# Substitutions at the interface between a nanobody and a bacterial antitoxin

The starting design is a nanobody (VHH) modelled against a largely helical surface of its target, a ribbon-helix-helix domain protein from Peptoniphilaceae that is the antitoxin component of a toxin-antitoxin system.

Target sequence: MDKEKTIDIIAKDMSISKEDAQRMYENIGSFSDILKKAVVGYFNGERKNYSYKGVSIKDIMEKENASYLNAIFSMDLLMKNPEILQFYDKFTFKKDRVIGKND

Starting nanobody sequence: DVQLVESGGGLVQPGGSLRLSCAASGDTFSNLHFGWYRQAPGKQRELVATIFSFGTALYADSVKGRFTISRDNAKNTVYLQMNSLRPEDTAVYYCNAIRTNSYGELDHYWGQGTLVTVSS

Co-folded model of the target and the binder:
């Protein structure tokens, strides 16, 4: 996909300046493989609900009232700064998830 | 290369309000993500609010509904509006800025802190 068109889509989706969208575009190169797949899927019309440590893209979209693309960028920050995960703390995991039932 | 200066701390009674400011310089402000941390005596520093470069704001449960983080890109300043203050909010408050470096890692920048004391 054309770099300039990609930046324009980011700017519109996230309601940010073109300059800010260009810097966001440049940050995609540092994404984990899962988030790179999410970006590729987004531009192919896909919206797969990837997760990191119990927090999914849809969880982020709901918590932040954010678009799918916005949530991808938020998840990159969660993965790079795990302290942010505390803001998505929905549950203490139940004991039975560990012992014998799903392993 | 990023410099942060906090201001606005002071002594306030329970139920009062304060507004903290964090002036940033030394890089493109709109490219930074910001956080407010606090550290009470004898406790670990904790993240209480964050605002991403793209505008998302998130809060710790202990301050949600009482604190509001905001950014003014024209003034290169981040704010923390603190309402309904409680004695347990007493701490040194630190502004933190982060960005992704060329290796895909986060660089952290810290201010010197501003003291907030909530006491009757």
């Amino acid at each position: 996909m054309d770099k300039e068109k990609t930046i324009d889509i980011i700017a519109k989706d996230m309601s940010i300046s073109k300059e800010d969208a260009q810097r966001m575009y440049e940050n995609i190169g540092s994404f984990s493989d899962i988030l790179k797949k999410a970006v590729v899927g987004y531009f192919n019309g896909e919206r797969k609900n990837y997760s990191y440590k119990g927090v999914s893209i849809k969880d982020i979209m709901e918590k932040e009232n954010a678009s799918y693309l916005n949530a991808i960028f938020s998840m990159d920050l969660l993965m790079k700064n795990p302290e942010i995960l505390q803001f998505y703390d929905k549950f203490t995991f139940k004991k039975d998830r560990v012992i014998g039932k799903n392993d | 290369d990023v410099q942060l200066v906090e201001s606005g701390g002071g002594l306030v009674q329970p139920g009062g309000s304060l507004r903290l400011s964090c002036a940033a310089s030394g890089d493109t402000f709109s490219n930074l993500h910001f956080g407010w941390y606090r550290q009470a005596p004898g406790k670990q520093r904790e993240l209480v609010a964050t605002i991403f470069s793209f505008g998302t704001a998130l809060y710790a449960d202990s301050v949600k509904g009482r604190f509001t983080i905001s950014r003014d890109n024209a003034k290169n300043t981040v704010y923390l509006q603190m309402n309904s203050l409680r004695p347990e909010d007493t701490a040194v408050y630190y502004c933190n800025a982060i960005r992704t470096n060329s290796y895909g890692e986060l660089d952290h920048y810290w201010g010197q802190g501003t003291l907030v004391t909530v006491s009757s």

Residues are numbered sequentially along each chain, not by an antibody scheme. The nanobody's CDR2 lays F52, F54 and L58 across a mostly hydrophobic surface that includes target M24, F73, L77 and F87. CDR1 meets target D20 and R23, CDR3 reaches target N27, K80 and N81, and the framework contacts target E83 and F87.

All structures and effects on binding come from a prediction model, so they are presumably sensible estimates but not measurements. Each step is compared with the baseline, the best design up to that point.

## CDR1 and CDR2 at the two ends of the site

The first step, T28->N, replaces a CDR1 threonine that rests against target R23. The predicted effect is neutral, and the baseline is retained. The asparagine only grazes the arginine, which suggests that this contact contributes little.

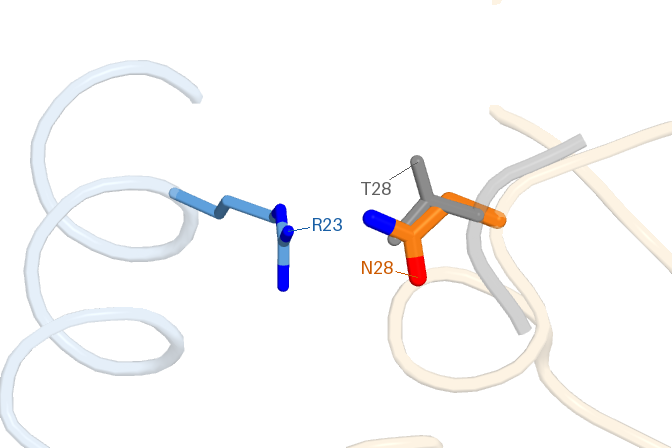
The T28->N substitution beside target R23, with the old side chain in gray, the new one in orange and the target in blue. In every panel, a dashed line is a polar contact in that particular model; the text goes by what most predictions agree on, which may be fewer bonds.

The paired substitution S30->L/L58->I alters a serine hydrogen-bonded to target D20 and a leucine lying against target K63, F87 and Y88. It is predicted to destabilize the complex severely and is discarded. The variant cannot be placed reliably on the target, and this step alone cannot divide the blame between the two changes.

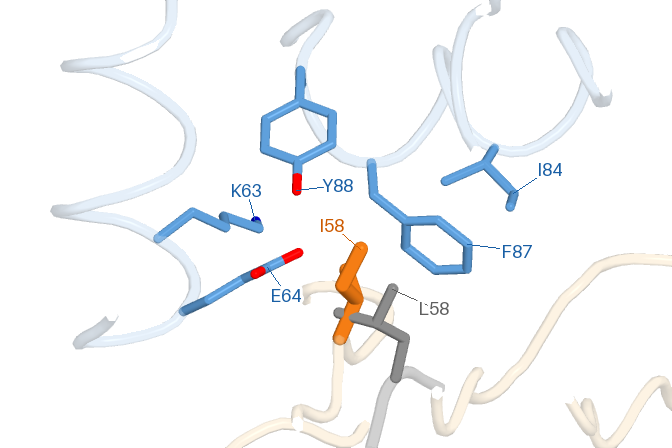
The L58->I substitution among target K63, E64, I84, F87 and Y88.

## Along the target's helices and the loop at N81

In CDR3, H108->Q exchanges a histidine that just brushes target N81. Predicted stability is essentially unchanged, so histidine stays. The glutamine finds no lasting partner; elsewhere, binder T100 gains contact with target K80, while binder T28 and S30 lose theirs with target R23 and D20. Position 108 appears peripheral.

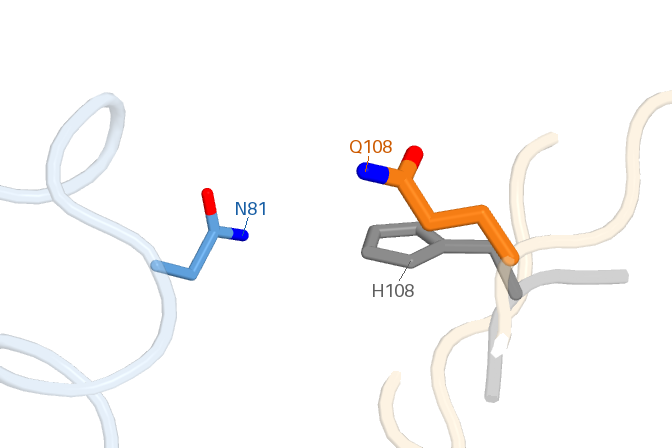
The H108->Q substitution near target N81.

T56->G removes a CDR2 side chain that leans on target E64. The predicted effect is strongly negative, and threonine is kept. Glycine scarcely reaches the glutamate, and although binder L47 gains contact with target E83, binder F52 loses target I84 and binder T28 and N31 lose target R23. Glycine may loosen the loop enough to alter how the whole nanobody sits.

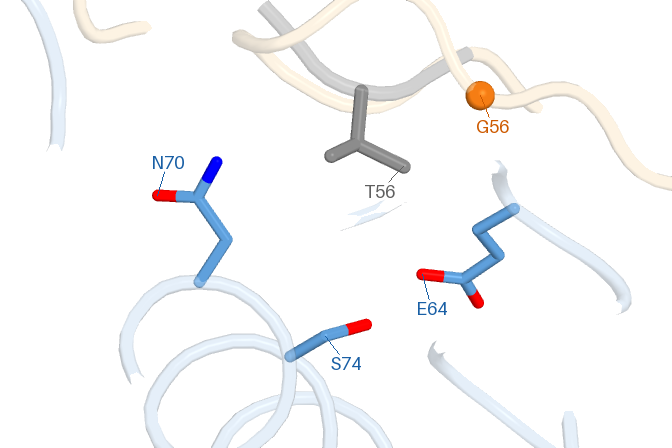
The T56->G substitution with target E64, N70 and S74.

L106->E places a carboxylate where a CDR3 leucine lies against target K80 and N81. This is predicted to destabilize the complex greatly and is not adopted. No dependable binding geometry emerges. A neighbouring lysine might seem to invite an acid, but its long hydrocarbon stem also offers a nonpolar surface, which leucine probably covers better.

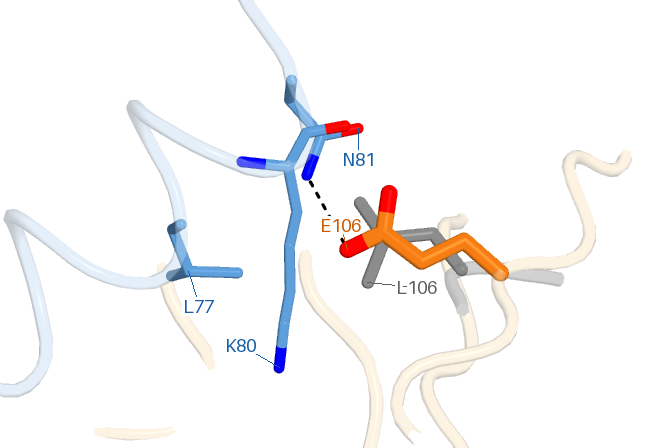
The L106->E substitution beside target L77, K80 and N81.

## CDR2 against target F87 and Y88

The next step applies L58->I alone, changing the leucine that contacts target K63, F87 and Y88. The predicted effect is strongly negative, and leucine remains. The model again fails to settle on an arrangement, so this substitution could by itself account for the earlier paired result. Because the two residues are isomers, shape is the likely cause: isoleucine branches closer to the backbone.

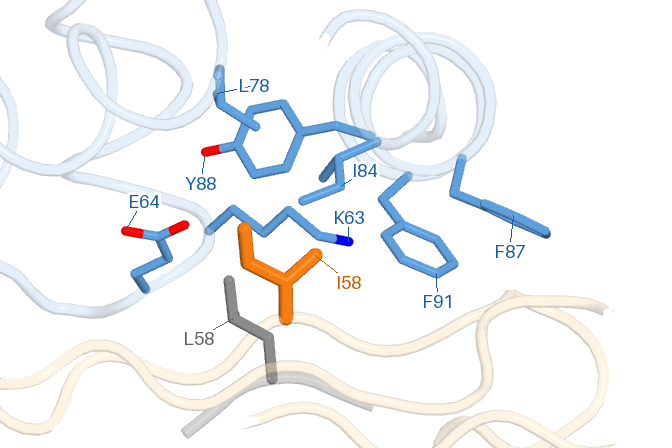
The L58->I substitution with surrounding target residues, including K63, L78, F87, Y88 and F91.

L58->Q offers the same three target residues a polar side chain with no branch next to the backbone. A large destabilization is predicted, leaving the baseline as it is. There is no trustworthy structure to inspect, but an amide is plausibly a poor replacement for hydrocarbon against two aromatic rings.

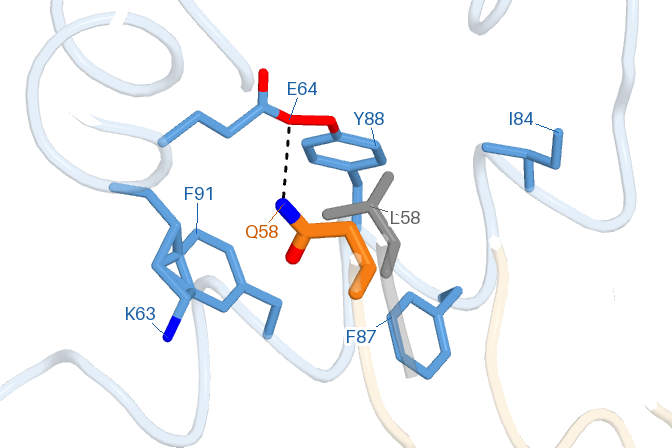
The L58->Q substitution among target K63, E64, I84, F87, Y88 and F91.

## CDR3 beside target N27

T100->E lengthens and charges a CDR3 residue that touches target N27. It is predicted to stabilize the complex, and the variant becomes the baseline. The glutamate hydrogen-bonds to target S30 and lies along target K80, forming a salt bridge with it. These gains apparently outweigh both the nearby negative charge of target D76 and the lost contact between binder T28 and target R23. The contrast with binder position 106 suggests that the value of an acid near this lysine depends on its placement and on what it replaces.

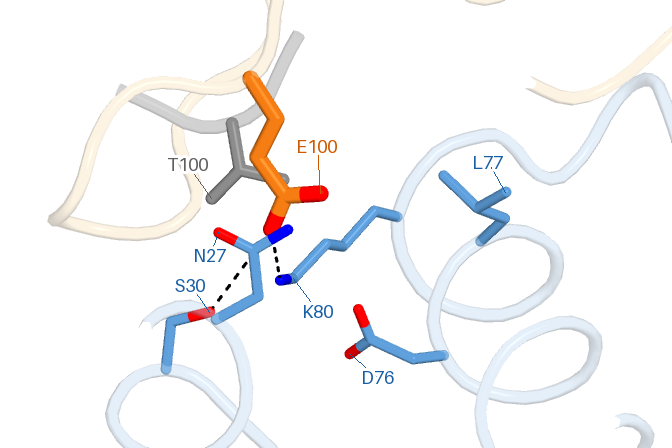
The T100->E substitution with target N27, S30, D76, L77 and K80.

## The aromatic patch and the surroundings of target R23

On the new baseline, L58->V shortens the leucine, which now contacts target E64, F87 and Y88. The predicted effect is negative, though milder than with isoleucine or glutamine, and valine is dropped. All three contacts persist, so they do not explain the loss; the smaller side chain may fill the space less completely.

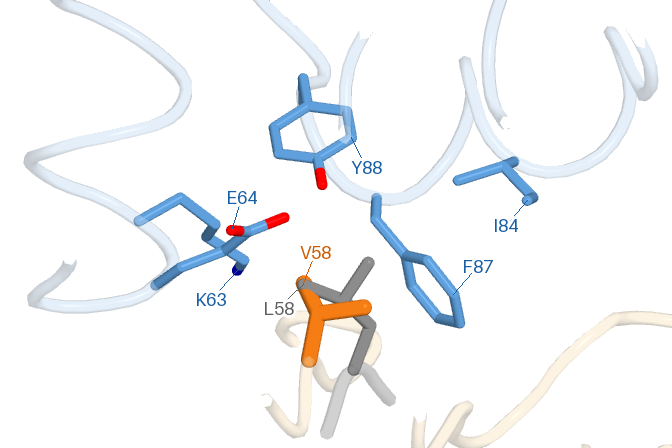
The L58->V substitution among target K63, E64, I84, F87 and Y88.

S30->T adds a methyl group to the CDR1 serine, which in this baseline shares a backbone hydrogen bond with target R23. The complex is predicted to be about as stable as before, and serine is retained. Threonine also hydrogen-bonds to the arginine, consistent with either small hydroxyl residue serving here.

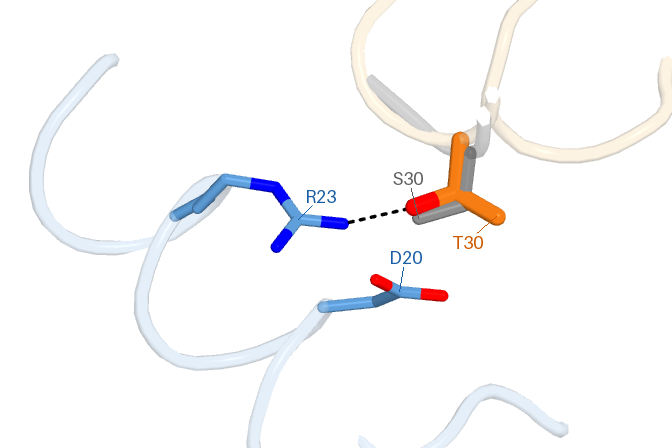
The binder's S30->T substitution beside target D20 and R23.

S53->P changes a CDR2 serine in only marginal contact with target R23 and M24. The model predicts severe destabilization, and the baseline stands. The variant has no well-defined position on the target. Proline restricts the backbone and removes its amide hydrogen, which could misalign the flanking binder residues F52 and F54.

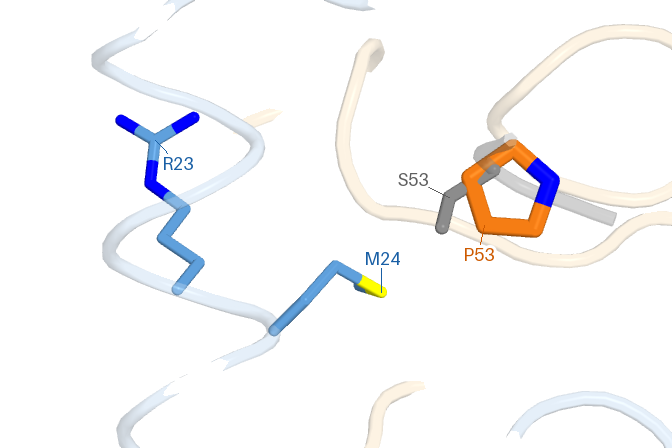
The S53->P substitution near target R23 and M24.

## The surfaces around target K80 and F87

G104->L introduces a bulky side chain at a CDR3 glycine that skims target S30 and K80. The predicted effect is strongly negative, so glycine stays. Without a reliable model of the complex the cause is uncertain, but the loop may need either the clearance or the backbone freedom of glycine.

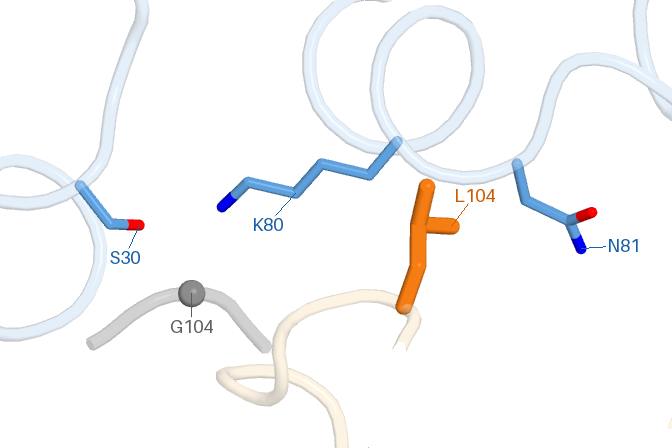
The G104->L variant laid onto the earlier design's pose, with target S30, K80 and N81.

L58->Y puts an aromatic ring in place of the leucine facing target E64, F87 and Y88. It is predicted to destabilize the complex greatly and is set aside. No convincing arrangement is found, perhaps because the ring is too large. Together with isoleucine, glutamine and valine, tyrosine points to a site that selects for size and branching as well as hydrophobicity.

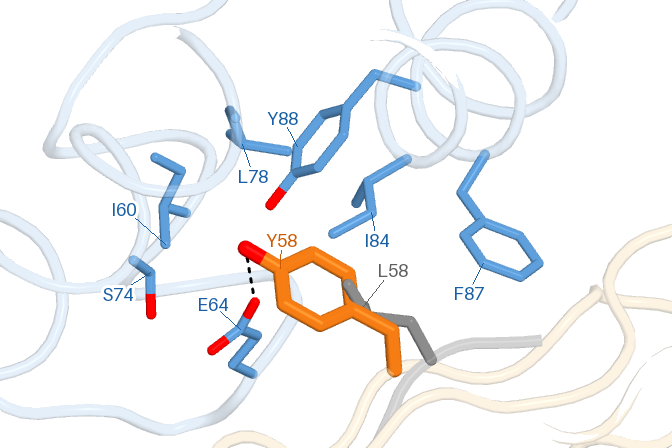
The L58->Y substitution with nearby target residues, including I60, E64, F87 and Y88.

## The margins of the interface

N31->Q/I98->Y extends a CDR1 asparagine that touches and hydrogen-bonds to target R23, and enlarges a CDR3 isoleucine at the fringe of target N81. The predicted effect is positive, and both substitutions join E100 in the baseline.

Binder Q31 stays against the arginine and now hydrogen-bonds to target D20, whereas Y98 makes only glancing contact with target L77, N81 and I84. Binder E100 trades its hydrogen bond to target S30 and its salt bridge for packing and a hydrogen bond with target N27, and binder R99 comes near the like-charged target R23. Glutamine's longer reach or the adjustment of CDR3 could explain the gain, but neither substitution can be credited alone.

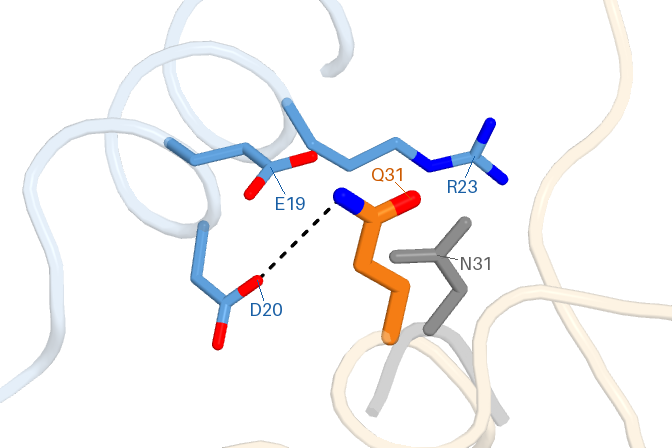
The N31->Q substitution with target E19, D20 and R23.

Y59->T/G104->T changes two lightly engaged residues, a CDR2 tyrosine near target F87 and the CDR3 glycine near target S30 and K80. The pair is predicted to destabilize the complex and is not carried forward. Binder T59 still grazes the phenylalanine, while T104 has no consistent partner. Binder S30 and Q31 lose their hydrogen bonds to target D20, and binder A60 loses contact with target F87. Such scattered losses suggest a shift in seating, which either substitution might cause.

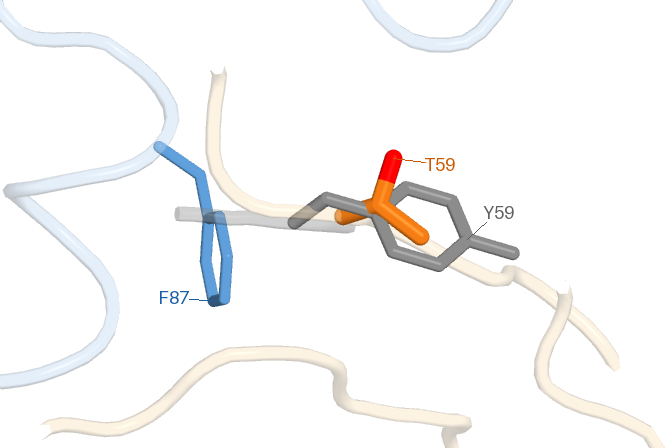
The Y59->T substitution beside target F87.

## The pocket around target M24 and F73

F54->W enlarges the CDR2 ring that sits among target M14, M24, N70, F73 and L77. The substitution is predicted to stabilize the complex and enters the baseline. Tryptophan preserves the hydrophobic contacts, also meets target S74, and forms a hydrogen bond with target N70. The indole probably suits this pocket because it combines a broad nonpolar face with an NH donor for the polar rim.

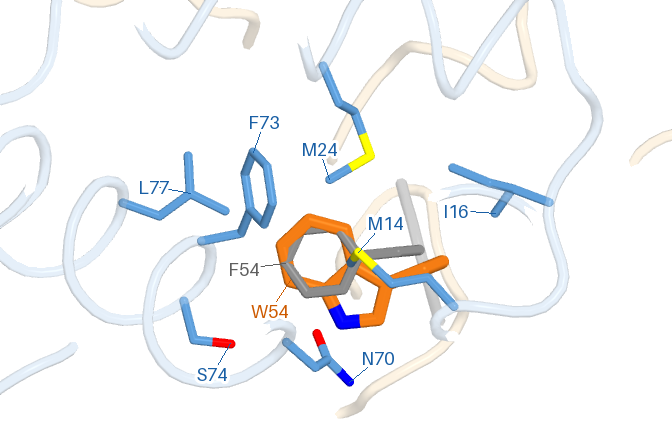
The F54->W substitution among target M14, I16, M24, N70, F73, S74 and L77.

## The interface as a whole

The best design carries N31->Q/F54->W/I98->Y/T100->E, and its complex is predicted to be far more stable than that of the starting nanobody.

Final nanobody sequence: DVQLVESGGGLVQPGGSLRLSCAASGDTFSQLHFGWYRQAPGKQRELVATIFSWGTALYADSVKGRFTISRDNAKNTVYLQMNSLRPEDTAVYYCNAYRENSYGELDHYWGQGTLVTVSS

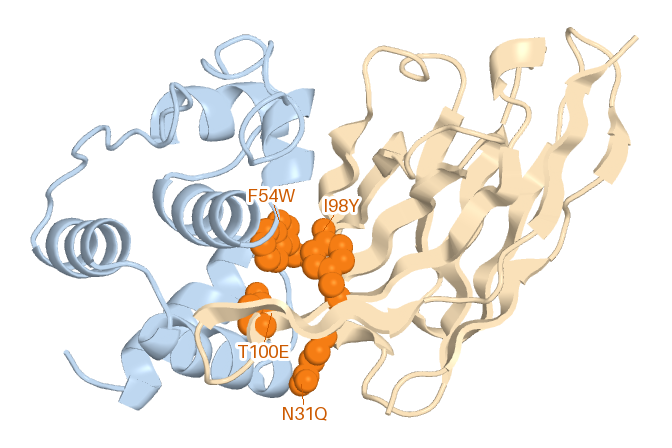
The whole final complex, with the target in pale blue, the binder in pale orange and side chains that differ from the start as orange spheres.

The predictions favor a binder built around a closely fitted hydrophobic CDR2, with tryptophan at 54 beside target M24, N70 and F73, and specifically leucine at 58 against target F87 and Y88. Binder F52, never varied, covers target L77 and I84, while threonine at 56 meets target E64. In CDR3, they favor glutamate at 100 near target N27 and nonpolar leucine at 106 against target K80. Glutamine at 31, reaching target D20, and tyrosine at 98 are supported only as a pair.

Binder positions 28, 30 and 108 tolerate the modest polar exchanges tried. The predictions argue against reshaping L58, reducing T56 to glycine or making position 106 acidic. They also disfavor proline at 53 and bulk at 104, two positions that appear constrained even though they make little contact with the target.